# A nanobody against ribosomal protein bL17

The target is bL17, a protein of the large ribosomal subunit of Borreliella burgdorferi. The nanobody is modelled against a site made mostly of strands, with an adjoining loop.

Target sequence: MKTKLGFNRLSRKSSHRRALLKNMVISFFKHEKISSTKTKLFEVKRFAERLITRAKVDTVHNRRELSKFIHDKHILNKLFTKISPVFRQRSGGYTRMIKLGKRYGDAAEMAILELVEKPLKVE

Starting nanobody: EVQLVESGGGLVQPGRSLTLSCAASGFTVSTFVMGWYRQAPGKQRELVAMIYEDLLIYADSVKGRFTISRDNAKNSIYLQMNSLRPEDTALYYCAAVDRHRPDQWYWGQGTQVTVSS

Co-folded model of the target and the binder:
């Protein structure tokens, strides 16, 4: 999948890796937090923050461009209308990582990634 | 001042159950990332289970056997340990971290669990 968001250079090495990352980002926006290995969450953090930045301007063009990444219409709408608006006055730093240490037997460090502000509520 | 006090450890036979408790003071358990770590002799401390809001995290070695829970009224967390095995033998620590200060961890003194026939 080709994208104009700049993610393509890192994901060209594995289509499976790109699909995993897109699914994790969708899950992150849905649940507003996610746990995984620190390495995977670092990539999720990068993708998610770029998407939040681009979604600050809610236009037909921007919705069309981001829909190439976020195939779930409900999550795409949440990003534009509930998530990105709370970060309008920030230029970055929308997420926080909490390191949890290593799992038994494989040395991979686990972490939690969460939004630093709660999304707007549906009225 | 933050304090964590574990209890419920002991000597048990393989296949049996134990429940560990961790009473917290100095903060509200629902506002922190909390959980259980364990350290066997000669090994590094390792994650067993964590609870944060509705997010539950378990080490693969304990999934399906251990359950973490929280009681906000008692300001406590628990670890229900079923089907205990000798390899679960360790000193079990309650841990807490404020997500706004993620490098600042609080630890209890630990409670010993020994699984032996």

The site includes target residues K33 to S35, R96 to G105, A107, M110, I112 and E114. Numbering is sequential along each chain and follows no antibody scheme. Every structure and binding outcome here comes from computation, not experiment. Each candidate is built from the best design so far, the incumbent, and compared with it.

## CDR2 and CDR3 against the strands

The first candidate changes Y to L at position 52, in CDR2, where tyrosine rests against target K33, I112 and E114 and hydrogen bonds to E114. The predicted effect on binding is favorable, and this becomes the incumbent. Leucine keeps the K33 and I112 contacts but gives up E114, while binder H100 gains a hydrogen bond to target R96. A smaller nonpolar side chain seems sufficient here, though the benefit may arise partly elsewhere.

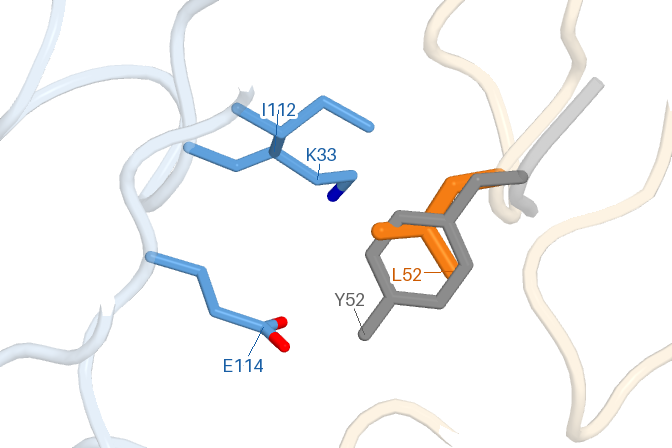
Y to L at position 52, with the old side chain gray, the new one orange, and target K33, I112 and E114 blue. These views use one predicted model apiece and draw its polar contacts as dashes; the discussion ignores those that don't recur across predictions.

In CDR3, H to Y at position 100 replaces the histidine that bonds to target R96. Introducing it is expected to leave binding about the same, so the incumbent stays. Tyrosine keeps that bond and also leans on R96, while binder K43 bonds to target Y104 and binder L55 reaches target I34. The added contacts bring no evident advantage.

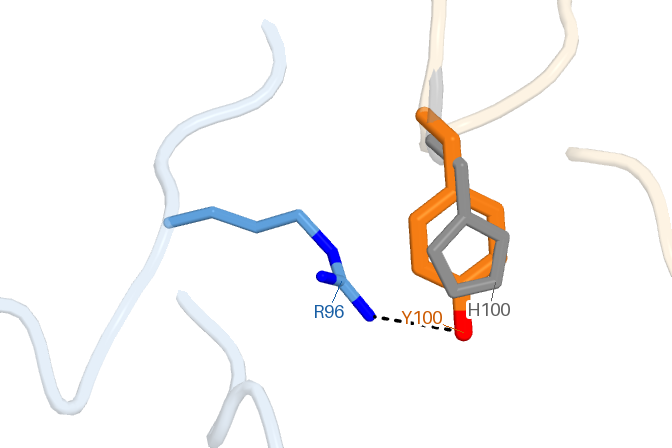
H to Y at position 100, beside target R96.

Next door, R to M at position 99 removes an arginine that touches target I98 and forms a salt bridge with E114, but lies near the target's similarly charged R96. Carrying methionine, the binder is predicted to attach less firmly, and arginine stays. Methionine contacts all these residues and bonds to R96 through its backbone. Binder K43 again reaches target Y104, but binder W105 leaves target L100. Losing that packing, the salt bridge or both may outweigh any relief from charge repulsion.

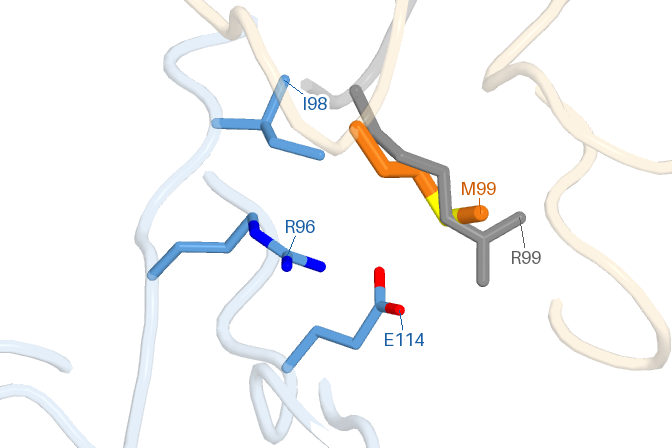
R to M at position 99, with target R96, I98 and E114.

Back in CDR2, L to Y at position 55 enlarges a side chain lying against target K33, S35 and I112. The computed effect on binding is unfavorable, so leucine is retained. Tyrosine touches target K33, I34 and S35 and hydrogen bonds to S35, but loses I112. Binder D54, H100 and W105 also lose contacts, and binder E53 lies near the negative target E114. The ring probably fits poorly and disturbs the wider interface.

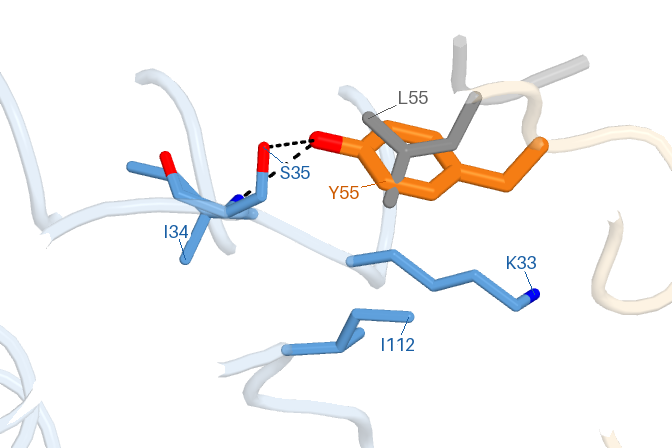
L to Y at position 55, with target K33, I34, S35 and I112.

The next candidate combines M to L at position 50, D to Q at position 54 and H to T at position 100. In CDR2, M50 touches target L100 and D54 pairs with target K33; in CDR3, H100 bonds to target R96. Introducing these mutations is predicted to lower binding slightly, and none is kept. L50 still meets target L100, but Q54 has no stable partner and T100 only grazes R96. Binder V33 and R99 gain packing while binder E53 loses some. Weaker polar contacts could explain the decline, but no single mutation can be blamed.

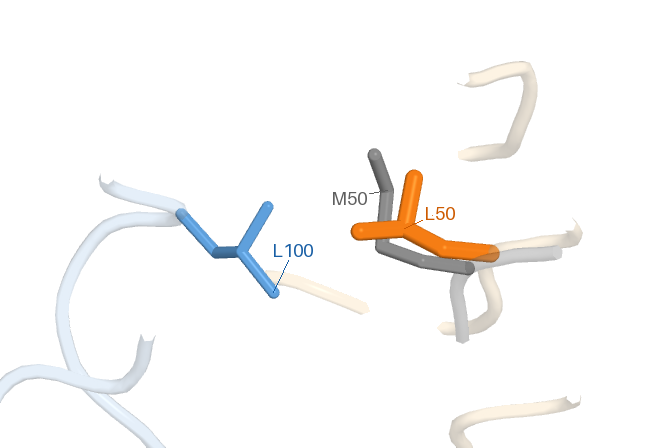
M to L at position 50, beside target L100.

## Around target K33, S35 and I112

Another combination makes T to D at position 31, L to Y at position 52 and I to T at position 57. T31, in CDR1, has no lasting contact, while L52 meets target K33 and I112, and CDR2's I57 meets target S35 and I112. With these mutations, the binder is expected to attach slightly more firmly, and it becomes the incumbent.

D31 remains unengaged, Y52 recovers its bond to target E114, and the T57 hydroxyl offers target S35 a hydrogen bond. Binder V33 meets target I112, and framework R38 and L47 bond to target Y104. These additions may help, but the candidate does not show that tyrosine itself beats leucine at position 52.

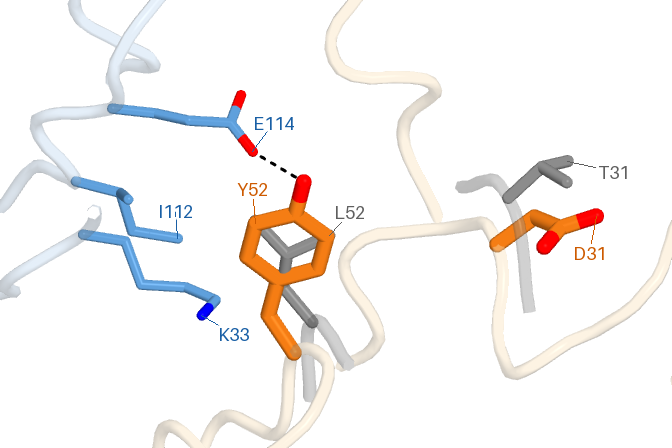
L to Y at position 52 and T to D at position 31, with target K33, I112 and E114.

E to G at position 53 removes a CDR2 side chain that lies along target K33 and forms a salt bridge with it. The predicted effect is neutral, and the incumbent stands. Glycine makes no stable contact, and binder D54 loses its own bridge to K33. These charge pairs apparently contribute little, perhaps because water competes for them.

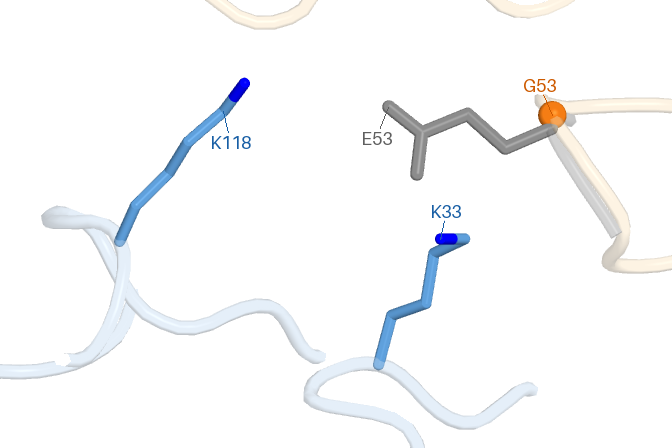
E to G at position 53, with target K33 and K118.

Adjacent CDR2 residues now change together: L to H at position 55, L to Q at position 56 and T to N at position 57. In the incumbent, L55 nestles against target K33, I34, S35 and I112, L56 has no regular partner, and T57 bonds to target S35. Introducing this set is predicted to lower binding greatly, and it is discarded. The binder cannot be placed reliably, so its new contacts are unknown. Loss of nonpolar packing at position 55 is a plausible cause, though the mutations cannot be separated.

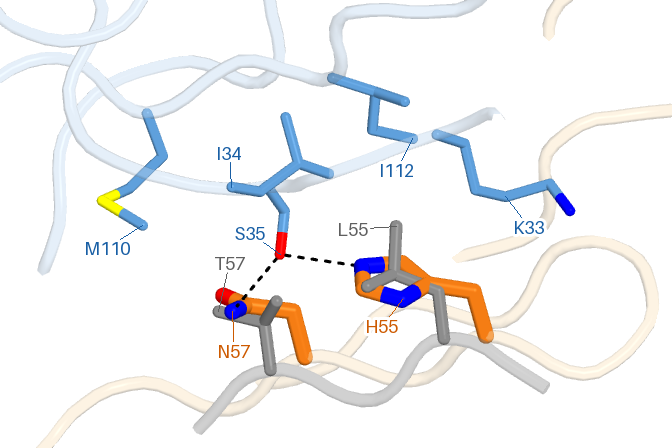
L to H at position 55 and T to N at position 57, with target K33, I34, S35, M110 and I112.

A different CDR2 set makes M to A at position 50, Y to L at position 52 and T to V at position 57. Beforehand, M50 touches target L100 and I112, Y52 meets target K33, I112 and E114, and T57 bonds to target S35. So altered, the binder is expected to attach about as firmly, and the incumbent remains. Of those target partners, A50 keeps only L100 and L52 only I112, while V57 spans S35, L100 and I112. Binder V33 and R38 lose contacts. Valine may make up for packing that the smaller residues surrender.

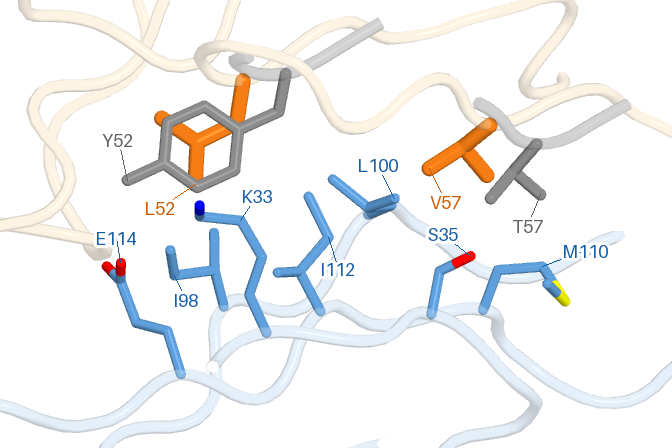
Y to L at position 52 and T to V at position 57, with target residues including K33, S35, L100, I112 and E114.

## Side chains along CDR2 and CDR3

L to N at position 56 alters a CDR2 residue with no persistent target contact. The computed effect on binding is neutral, and leucine stays. Asparagine finds no partner either. Binder T57 loses its bond to target S35, and binder D60 lies near the like-charged target D106, suggesting that both changes are tolerable.

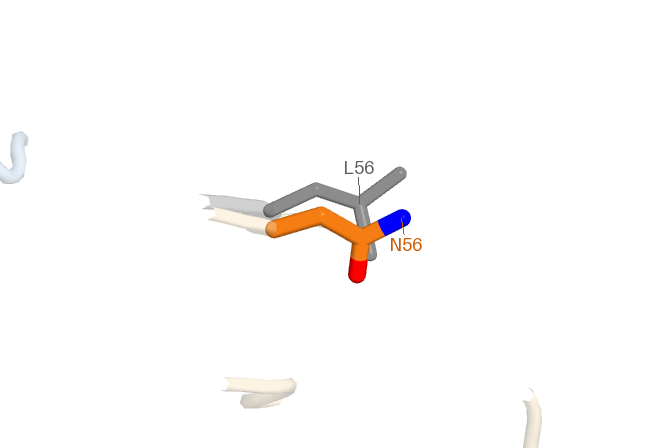
L to N at position 56, with no target residue near enough to draw.

In CDR3, D to Q at position 103 replaces an aspartate that also lacks a stable partner. Introducing glutamine is predicted to raise binding slightly, and it is carried forward. It makes no consistent contact in this model, so direct contacts do not explain the gain.

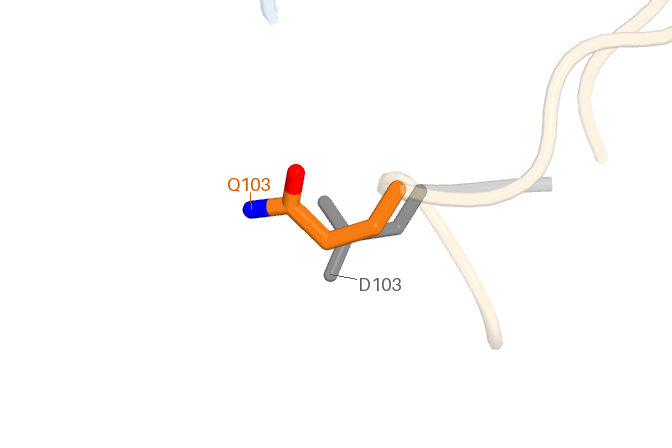
D to Q at position 103, with no target residue within drawing range.

L to I at position 56 changes the branching of the unengaged CDR2 leucine. Carrying it, the binder is predicted to attach with about equal firmness, so the incumbent holds. Isoleucine is likewise unengaged. Binder E53 gains a salt bridge to target K118, while binder R99 loses target I98 and E114. These shifts may cancel or simply matter little.

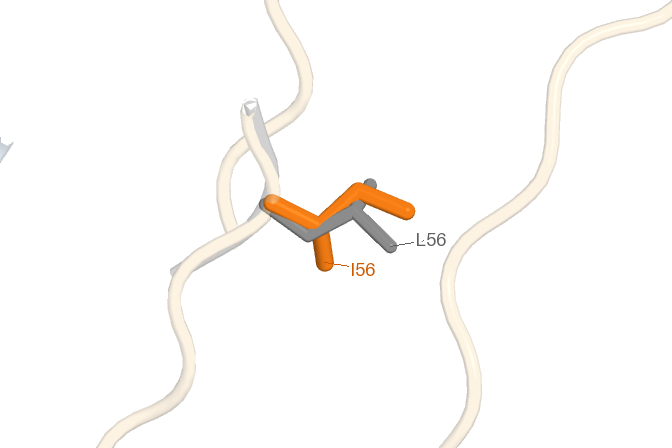
L to I at position 56, with no target residue close enough to show.

V to I at position 97 enlarges a CDR3 residue that just brushes target I98. The predicted effect on binding is favorable, making this the incumbent. Isoleucine lightly touches target I98, K99 and L100. Binder V33 gains contact with target I98, while binder L47 loses target M110. The extra carbon probably fills space over the strand, although its contacts are faint.

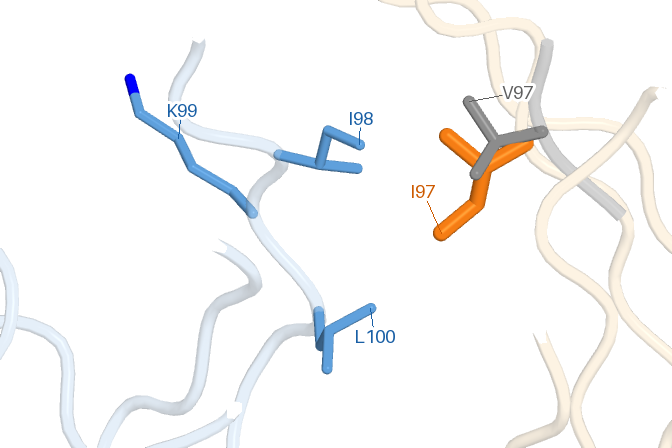
V to I at position 97, with target I98, K99 and L100.

Q to R at position 103 replaces a glutamine that, in the present incumbent, touches target K99 and bonds to its backbone. Introducing arginine is expected to leave binding essentially intact, and glutamine stays. Arginine has no steady partner, binder R99 loses target I98 and E114, and binder L47 regains target M110. The K99 contact therefore seems dispensable.

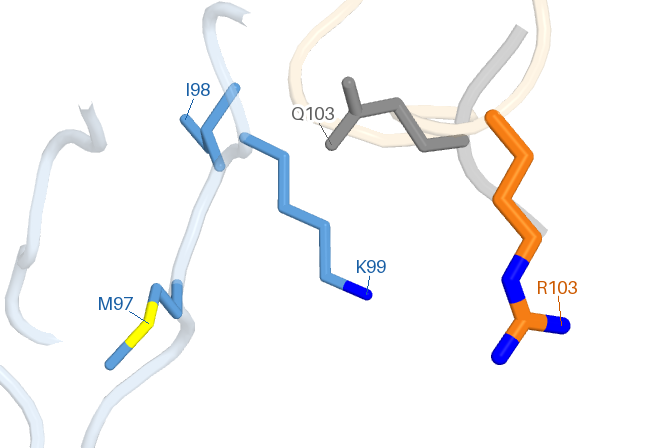
Q to R at position 103, with target M97, I98 and K99.

L to V at position 55 shortens the CDR2 side chain spanning target K33, I34, S35 and I112. With valine, the binder is predicted to attach less firmly, so leucine remains. Valine reaches only K33. Binder L47 regains target M110, and binder D60 approaches the negative target D106. Nonpolar character alone seems insufficient without leucine's reach.

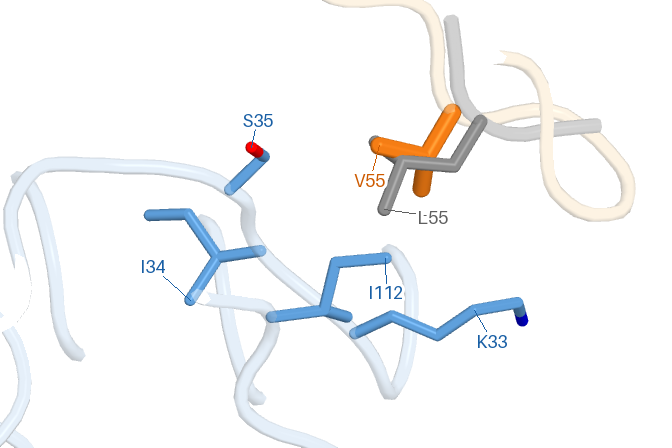
L to V at position 55, with target K33, I34, S35 and I112.

## The interface as a whole

The best design carries T to D at position 31, I to T at position 57, V to I at position 97 and D to Q at position 103, with tyrosine restored at position 52. Its predicted binding is far better than the starting design's, and its interface is modelled with confidence.

Best design: EVQLVESGGGLVQPGRSLTLSCAASGFTVSDFVMGWYRQAPGKQRELVAMIYEDLLTYADSVKGRFTISRDNAKNSIYLQMNSLRPEDTALYYCAAIDRHRPQQWYWGQGTQVTVSS

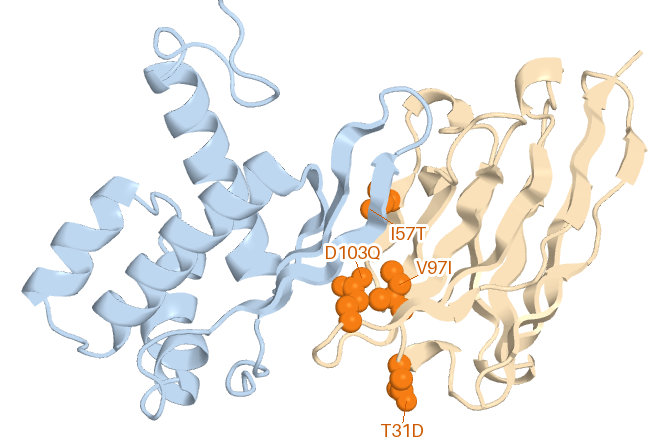
The whole complex, with the target pale blue, the binder pale orange and side chains that differ from the start as orange spheres.

The predictions favor well-fitted nonpolar side chains over target I98, L100 and I112. The clearest preferences in the binder are leucine at position 55, isoleucine over valine at 97, and arginine over methionine at 99, although arginine's salt bridge sometimes disappears without penalty. Binder V33, M50 and W105 add packing, while framework Y37, R38, E46 and L47 engage the target stretch from L100 to Y104. None of these supporting residues is tested alone.

Binder position 52 accepts leucine or tyrosine, both touching target I112, and leucine fares better in the only isolated comparison. Positions 53, 56 and 100 tolerate the single mutations tried, and 103 slightly prefers glutamine to aspartate. The predictions argue against shortening binder L55, replacing it with a bulky ring, or making positions 55 to 57 all polar. They favor keeping the close fit against target I112 over trading it for extra hydrogen bonds at position 55.